# Fitting an antibody to a HicA family toxin

An aspartate sits just one residue from the end of this target, with an arginine and histidines from the antibody gathered around it. The target is a HicA family toxin from a type II toxin-antitoxin system in Hyphomicrobiales, and the binder is an antibody Fv.

Target sequence: MHNKRLEAFRNDPAGAWTPADFEITASQYAIKFRKVTGTHVVFTHPSVPNCVAIPMKAQVRSVHVKAFVAMVDLMDELDK

Starting heavy and light chains: VH: QVQLQQSGTELKKPGASVKISCKATGYTFTRHVMEWIKQRPGHGLEWIGEINLRNGEINYNENFKGKATFTANTSSNTVYMQLSSLTSEDSAVYYCARQSHSKYFAYWGQGTLVTVSA VL: DIVMTQSQKFMSTSVGDRVSVTCKASQNVGFMLAWYQEKPGQSPKTLIYSAENRESGVPDRFTGSASGTDFTLTITNVQSEDLAEYFCQQYKDLPYTFGGGTKLEIK

Structure prediction before any mutation:
Amino acid sequence: MHNKRLEAFRNDPAGAWTPADFEITASQYAIKFRKVTGTHVVFTHPSVPNCVAIPMKAQVRSVHVKAFVAMVDLMDELDK
Amino acid sequence: QVQLQQSGTELKKPGASVKISCKATGYTFTRHVMEWIKQRPGHGLEWIGEINLRNGEINYNENFKGKATFTANTSSNTVYMQLSSLTSEDSAVYYCARQSHSKYFAYWGQGTLVTVSA
Amino acid sequence: DIVMTQSQKFMSTSVGDRVSVTCKASQNVGFMLAWYQEKPGQSPKTLIYSAENRESGVPDRFTGSASGTDFTLTITNVQSEDLAEYFCQQYKDLPYTFGGGTKLEIK
């Protein structure tokens, strides 16, 4: 897995990340997302049992960055 | 090591049918989608359709409805494609390919040559 | 149906060169585009997925890029083993569709 943004999330979860950064990466992994009326972006994939909900704030907290990375890592693990 | 092993070369007469197998090893068969692709010289690659082994859903390219039929045997980890009413237009190499969870075709079988001639 | 166009059917190059294979989608496919390599006598192999991401085991001299509906596979420091046909494929909408292919010949 050689996605530069995903590796940047992994290496710096406390960075200045926005919800838009996750939407772009989600599209690259065929992860669906929907916006809950100005509050959250919810990320889902049929192959992963849990969703990731990220609050729509100017900066995403590191706990949510790590959760998104874990979702992609689980997708990759289940793909093998 | 994901591997897709397809059945061997087929020589058929017009009007016959053929059933191509694709045996999957190295992953959990029932968690993935299997694709079928036709390769004809001068016509490139054409998507025939897919079978979702997780939920049983099948999608056919409209151009292959009535021509191609997908089935699977989960006890043998094998997907089948049957082609009916063969014509010379069906002469091609046919591939199975396993969709990744990111939806591109990550792993390909070795291909099955089908030749239809009088 | 989304039409994928590879305008160059054949390209010729030399070892050590840089070459770019182009592909145009008839409508927006976002990042849902893959590049496949088919060497003579072999089945297709995934090089690039999500327009820009290298599949595991693919040399970093292969890069993918996107601008709107225009997609490019760039091969730097071309090697003799890069003799192949290269196909783009969109996987945004059914039916999935492929470009017509570009055969790369190496002198």

All structures here are computed, and every effect on binding is a model's judgement of the interface, not a measurement. Numbering runs sequentially along each chain. Antibody residues are marked heavy or light, and all others belong to the target.

That aspartate is D79. It starts in a salt bridge with heavy R98, while heavy H101 lies among H45, S47, M75, L78 and D79. The light chain meets N3, Q28 and A30. Each mutant is built from the best design so far, the template, and compared with it.

## The heavy chain around D79

Q: Is it correct to say that heavy H32->F with heavy S100->A outperforms the template?

A: Incorrect; predicted binding is on par. The phenylalanine rests against D79 as the histidine did, and the alanine only grazes it, like the serine before. Heavy R54 gains a hydrogen bond to S47, with no evident benefit.

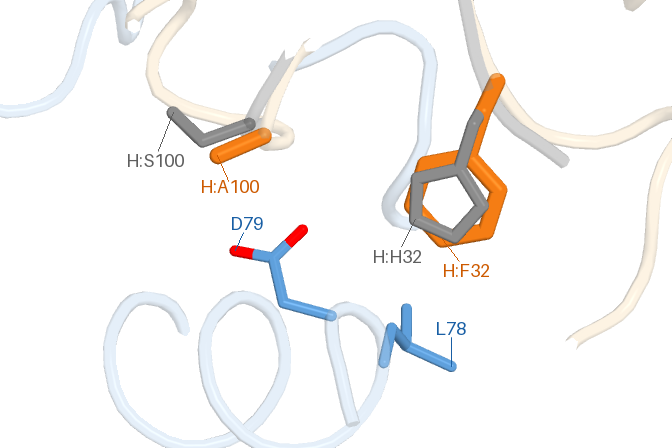
Heavy H32->F and S100->A near L78 and D79, with old side chains gray, new ones orange and target residues blue. Dashes in these pictures mark polar contacts in a single prediction; some don't hold up in repeat predictions, and the text doesn't count them.

Q: How would you characterise the effect of heavy H101->N?

A: Favourable: predicted binding improves. Both residues use their backbone to hydrogen-bond with H45 and D79. The asparagine gives up the ring's contact with L78 but adds hydrogen bonds to S47 and the M75 backbone. A compact amide that can both donate and accept bonds seems to suit this partly polar pocket. Heavy N101 enters the template.

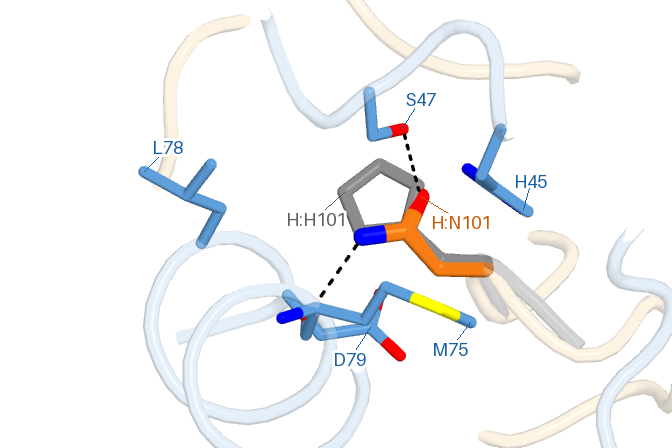
Heavy H101->N among H45, S47, M75, L78 and D79.

Q: Does heavy G26->Y with heavy N101->R represent an improvement?

A: No, a predicted regression. Heavy 26 only brushes K80 either way. The arginine keeps the bonds to H45, S47 and D79 but loses the one to the M75 backbone. A long, charged side chain may fit poorly here, though replacing a flexible glycine could also be costly.

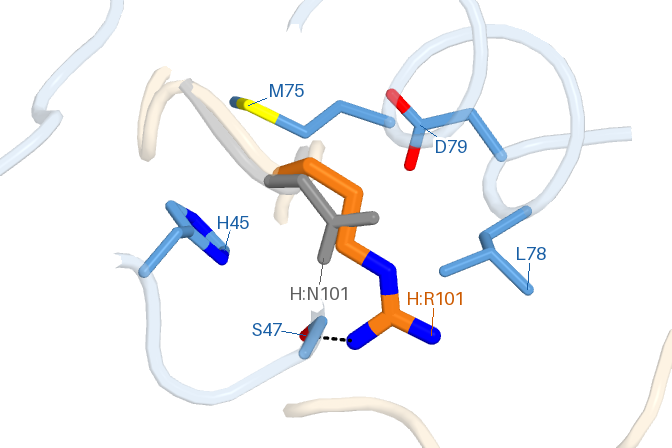
Heavy N101->R with H45, S47, M75, L78 and D79.

## The light-chain loops and CDR-H3

Q: Would light F31->Y likely compromise the hold on the target?

A: Unlikely; the predicted hold stays the same. The ring still lies against Q28 and now reaches I24, but the added hydroxyl finds no hydrogen bond. The template keeps its phenylalanine.

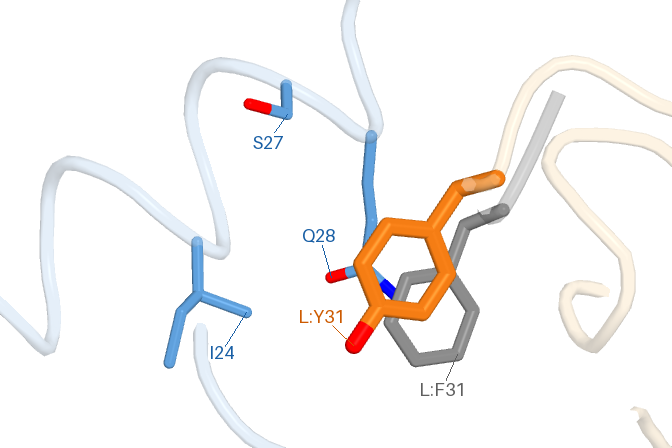
Light F31->Y beside I24, S27 and Q28.

Q: Is it correct that heavy A106->K with light N53->T outperforms the template?

A: Correct; it is predicted to bind better. The alanine had no lasting target contact, whereas the lysine forms a salt bridge with D79. The threonine stays against N3 without the hydrogen bond the asparagine was making. Charge pairing is a plausible source of the gain, but neither mutation is tested alone. Both are carried forward.

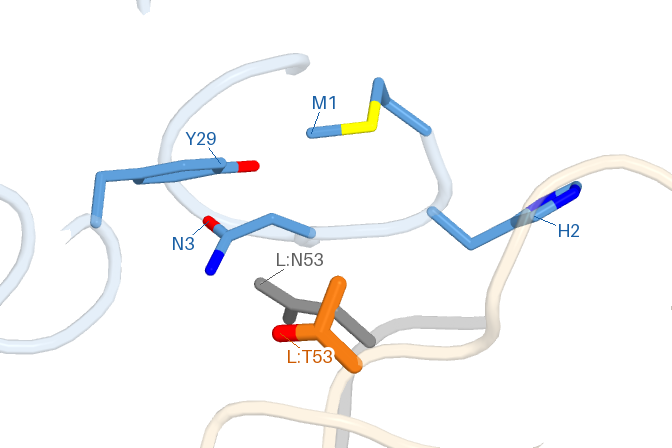
Light N53->T near M1, H2, N3 and Y29.

Q: What is the effect of heavy N101->F?

A: Neutral: predicted binding is unaltered. The ring drops the hydrogen bonds to S47 and M75 and instead presses against them and L78, keeping the backbone bonds to H45 and D79. Heavy R98 loses some contact with D79, and light Y49 leaves M1. Packing can apparently substitute for side-chain hydrogen bonds in this pocket. The asparagine stays.

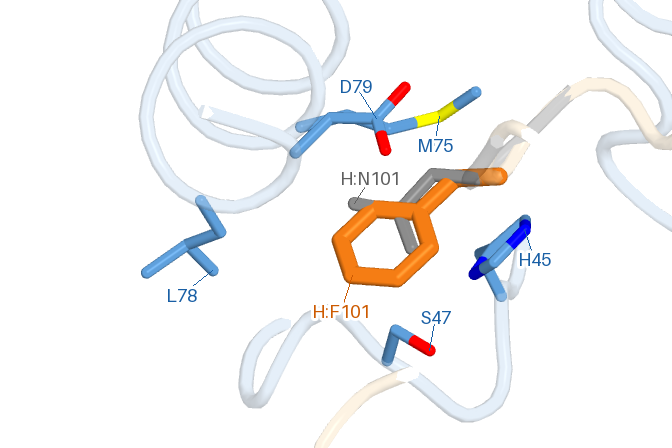
Heavy N101->F among H45, S47, M75, L78 and D79.

Q: Does light M32->G with light T53->S improve binding?

A: No; predicted binding is neither better nor worse. The methionine was only skimming S27 and A30, and glycine loses even that. The serine loosens the contact with N3, while light F31 picks up S27. The lost contacts seem either minor or compensated.

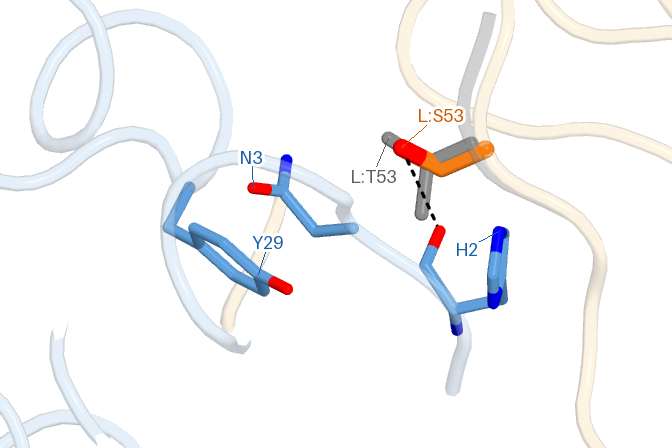
Light T53->S near H2, N3 and Y29.

## The face around Q28 and Y29

Q: Would light Y49->M with light S50->N likely compromise the hold?

A: Yes, the predicted hold is far weaker. The asparagine preserves the serine's hydrogen bond to the Q28 backbone. At light 49, a framework position, methionine keeps M1 but loses Y29. Light T53 and S56 gain contacts at the target's N-terminus, while heavy V2 leaves K80 and heavy R98 loses contact with D79. Removing an aromatic neighbour from Y29 may matter, but the two mutations cannot be separated.

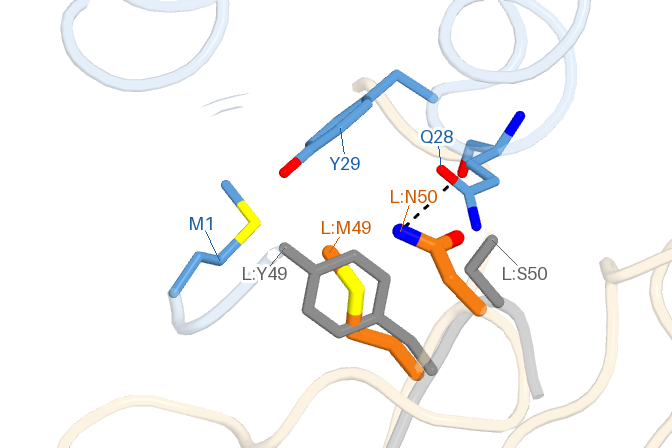
Light S50->N and Y49->M beside M1, Q28 and Y29.

Q: Is it correct that heavy S102->R with light Y49->F outperforms the template?

A: Incorrect; it is predicted to underperform. The arginine gains a salt bridge with D76 but gives up the serine's hydrogen bond to the Y29 backbone. The phenylalanine, lacking only a hydroxyl, loses steady contact with both M1 and Y29. Contacts with H2, Q28 and D79 fade elsewhere, and the new charge pair appears too little to compensate.

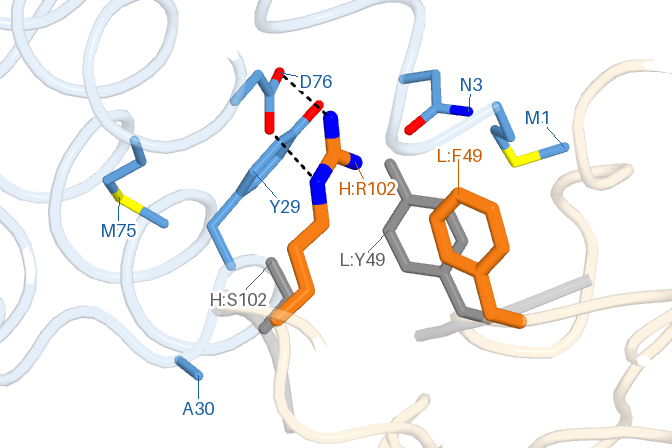
Heavy S102->R and light Y49->F with M1, N3, Y29, A30, M75 and D76.

Q: How would you characterise heavy Y107->F with light S50->R?

A: Strongly unfavourable: predicted binding suffers badly. Heavy 107 loses its faint contact with D79 and K80. The arginine leaves Q28 to lie along Y29 and pair with D76, and the whole pose shifts. Heavy K106 gains a bond to the D79 backbone, but heavy R98 loses its own. Reaching for D76 may pull the antibody out of position.

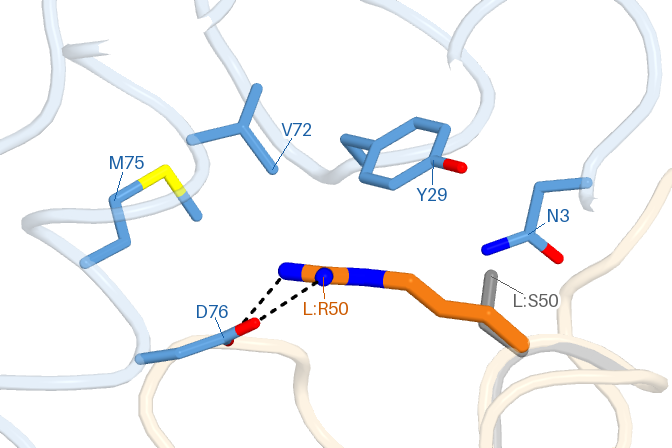
Light S50->R near N3, Y29, V72, M75 and D76, with the old binder overlaid on the new pose.

Q: Does heavy H32->V with light S50->Q represent an improvement?

A: Yes, a predicted improvement. The valine withdraws from L78 and D79, which the histidine by now only grazes. The glutamine keeps the Q28 backbone bond and, being longer, also touches Y29 and hydrogen-bonds to N3. Heavy R54 bonds to S47 and heavy N101 adds a bond to D79, although heavy S102 loses its bond to Y29. Either mutation could be responsible, and both join the template.

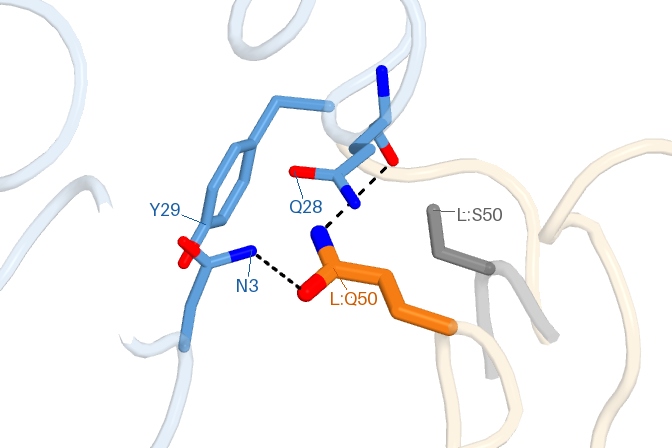
Light S50->Q between N3, Q28 and Y29.

Q: Would light F31->Y with light Q50->G likely compromise the hold?

A: Unlikely; the hold is predicted to tighten. The tyrosine again adds I24 to its Q28 contact. Glycine surrenders the glutamine's hydrogen bonds, but its neighbours engage: light Y49 meets Y29, light E52 bonds to Q28, and heavy S102 regains the Y29 backbone. Glycine may let the surrounding loops settle better. The tyrosine alone was neutral, which points toward the glycine, though that was on an earlier template. Both are kept.

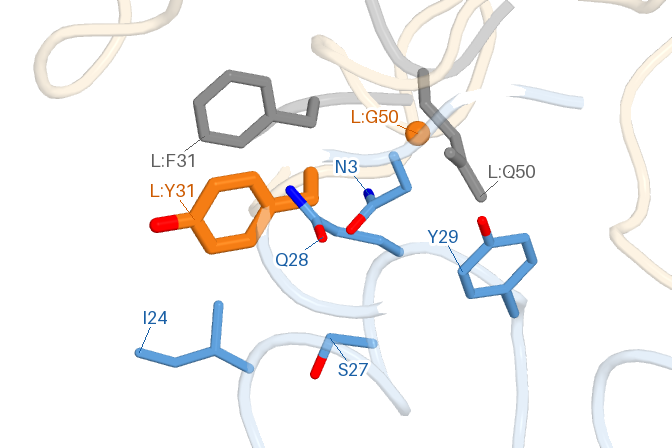
Light Q50->G and F31->Y with N3, I24, S27, Q28 and Y29.

## The central pocket and the light-chain rim

Q: Is it correct that heavy N101->I with light Y31->S outperforms the template?

A: Incorrect; predicted binding is weaker. Isoleucine keeps the backbone bonds and reaches L78, but cannot make the asparagine's side-chain bonds to S47, M75 and D79. The serine loses I24. The bonds from heavy R54 to S47 and light E52 to Q28 also go, while heavy S100 gains one to D79. Since phenylalanine was tolerated at heavy 101, lost polarity alone is an incomplete explanation.

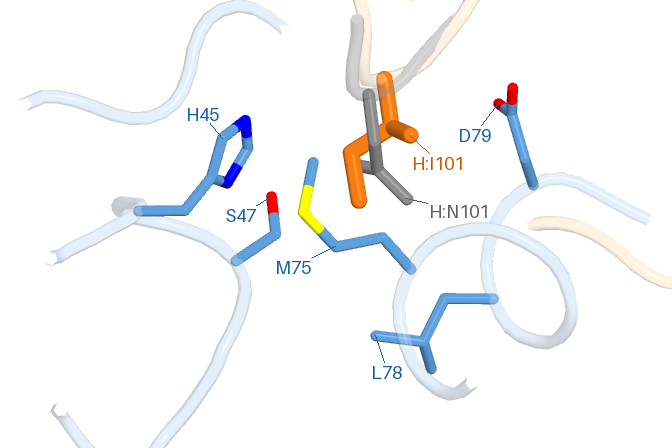
Heavy N101->I among H45, S47, M75, L78 and D79.

Q: What is the effect of light R54->I?

A: Neutral: predicted binding is unaltered. The arginine's packing against H2 disappears, but the backbone-to-backbone hydrogen bond with H2 survives. The main chain probably does the useful work here.

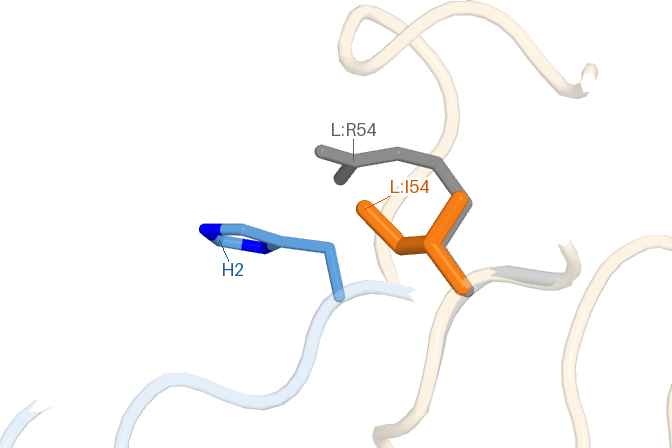
Light R54->I next to H2.

Q: Does light G50->S with light T53->N improve binding?

A: No, a large predicted regression. Both are returns to the starting residues. The serine recovers the Q28 backbone bond, and the asparagine bonds to N3 as the threonine now does, but loses Y29. Light E52 lets go of Q28, and light R54 loses its backbone bond to H2. Light E55 moves away from the like charge of D76, without rescuing the result. The loop's overall fit seems to count for more than one recovered bond.

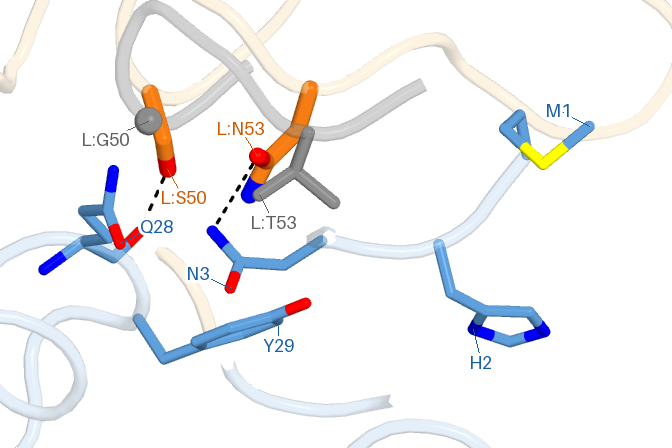
Light T53->N and G50->S with M1, H2, N3, Q28 and Y29.

Q: Would light Y31->Q likely compromise the hold?

A: Unlikely; the predicted hold stays about the same. Glutamine trades I24 for S27 and hydrogen-bonds to Q28, while light E52 loses its bond to Q28 and light Y49 gains M1. It looks like an even exchange, so the tyrosine remains.

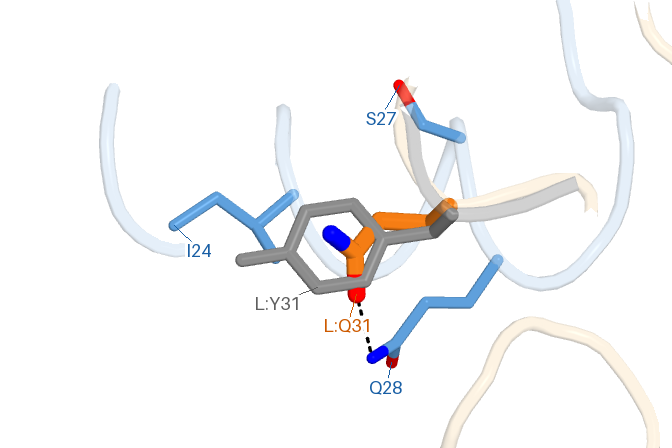
Light Y31->Q beside I24, S27 and Q28.

Q: Is it correct that heavy Y107->R with light Y49->P outperforms the template?

A: Incorrect; it is predicted to underperform. Heavy Y107 was bonding to the D79 backbone, whereas arginine merely brushes K80. Proline abandons Y29 and only skims M1. Heavy R98 also loses its D79 backbone bond, and heavy R54 its bond to S47. With both sides of the interface disturbed, either mutation may be the cause.

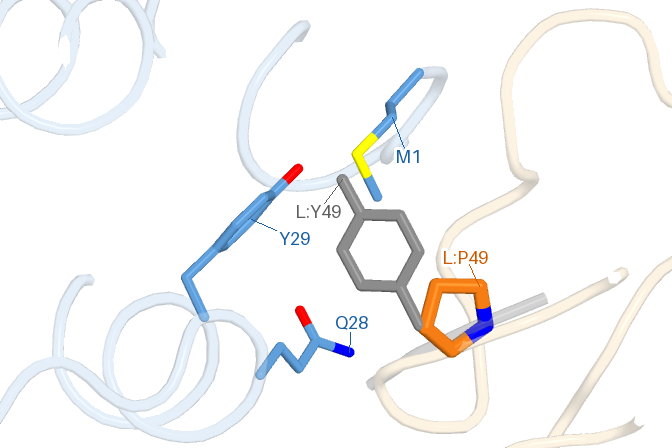
Light Y49->P near M1, Q28 and Y29.

## What the target wants

The overall best is the template completed by light F31->Y and Q50->G. It differs from the start by heavy H32->V, H101->N and A106->K, and light F31->Y, S50->G and N53->T. It is predicted to bind far better than the start, with a confidently modelled interface.

Final sequences: VH: QVQLQQSGTELKKPGASVKISCKATGYTFTRVVMEWIKQRPGHGLEWIGEINLRNGEINYNENFKGKATFTANTSSNTVYMQLSSLTSEDSAVYYCARQSNSKYFKYWGQGTLVTVSA VL: DIVMTQSQKFMSTSVGDRVSVTCKASQNVGYMLAWYQEKPGQSPKTLIYGAETRESGVPDRFTGSASGTDFTLTITNVQSEDLAEYFCQQYKDLPYTFGGGTKLEIK

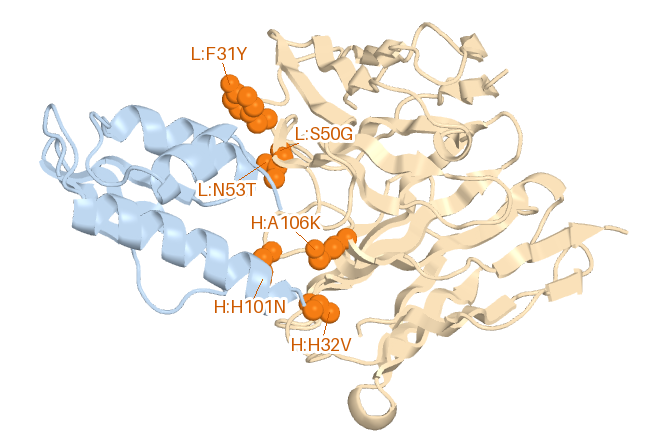
The final complex, with the target pale blue, the binder pale orange and side chains that differ from the start as orange spheres.

The predictions favor surrounding D79 with hydrogen-bond donors and positive charge, supplied by heavy R98, K106 and Y107. Heavy 101 anchors the neighbouring pocket through its backbone. Asparagine improves on histidine there and phenylalanine matches asparagine, while arginine and isoleucine appear only in weaker double mutants.

Around Q28 and Y29, they favor heavy S102, light Y49 and a light CDR-L2 with glycine at 50 and threonine at 53. That arrangement lets light E52 reach Q28 and the loop's backbone meet the target's N-terminus. Light 31 accepts an aromatic ring or glutamine, and light 54 does not appear to need its arginine.

They argue against reaching for D76 with arginine from heavy 102 or light 50, and against replacing light Y49 or heavy Y107. Those warnings all come from paired mutations, so the blame is shared, but each of those mutants is predicted to bind worse while losing contact with D79.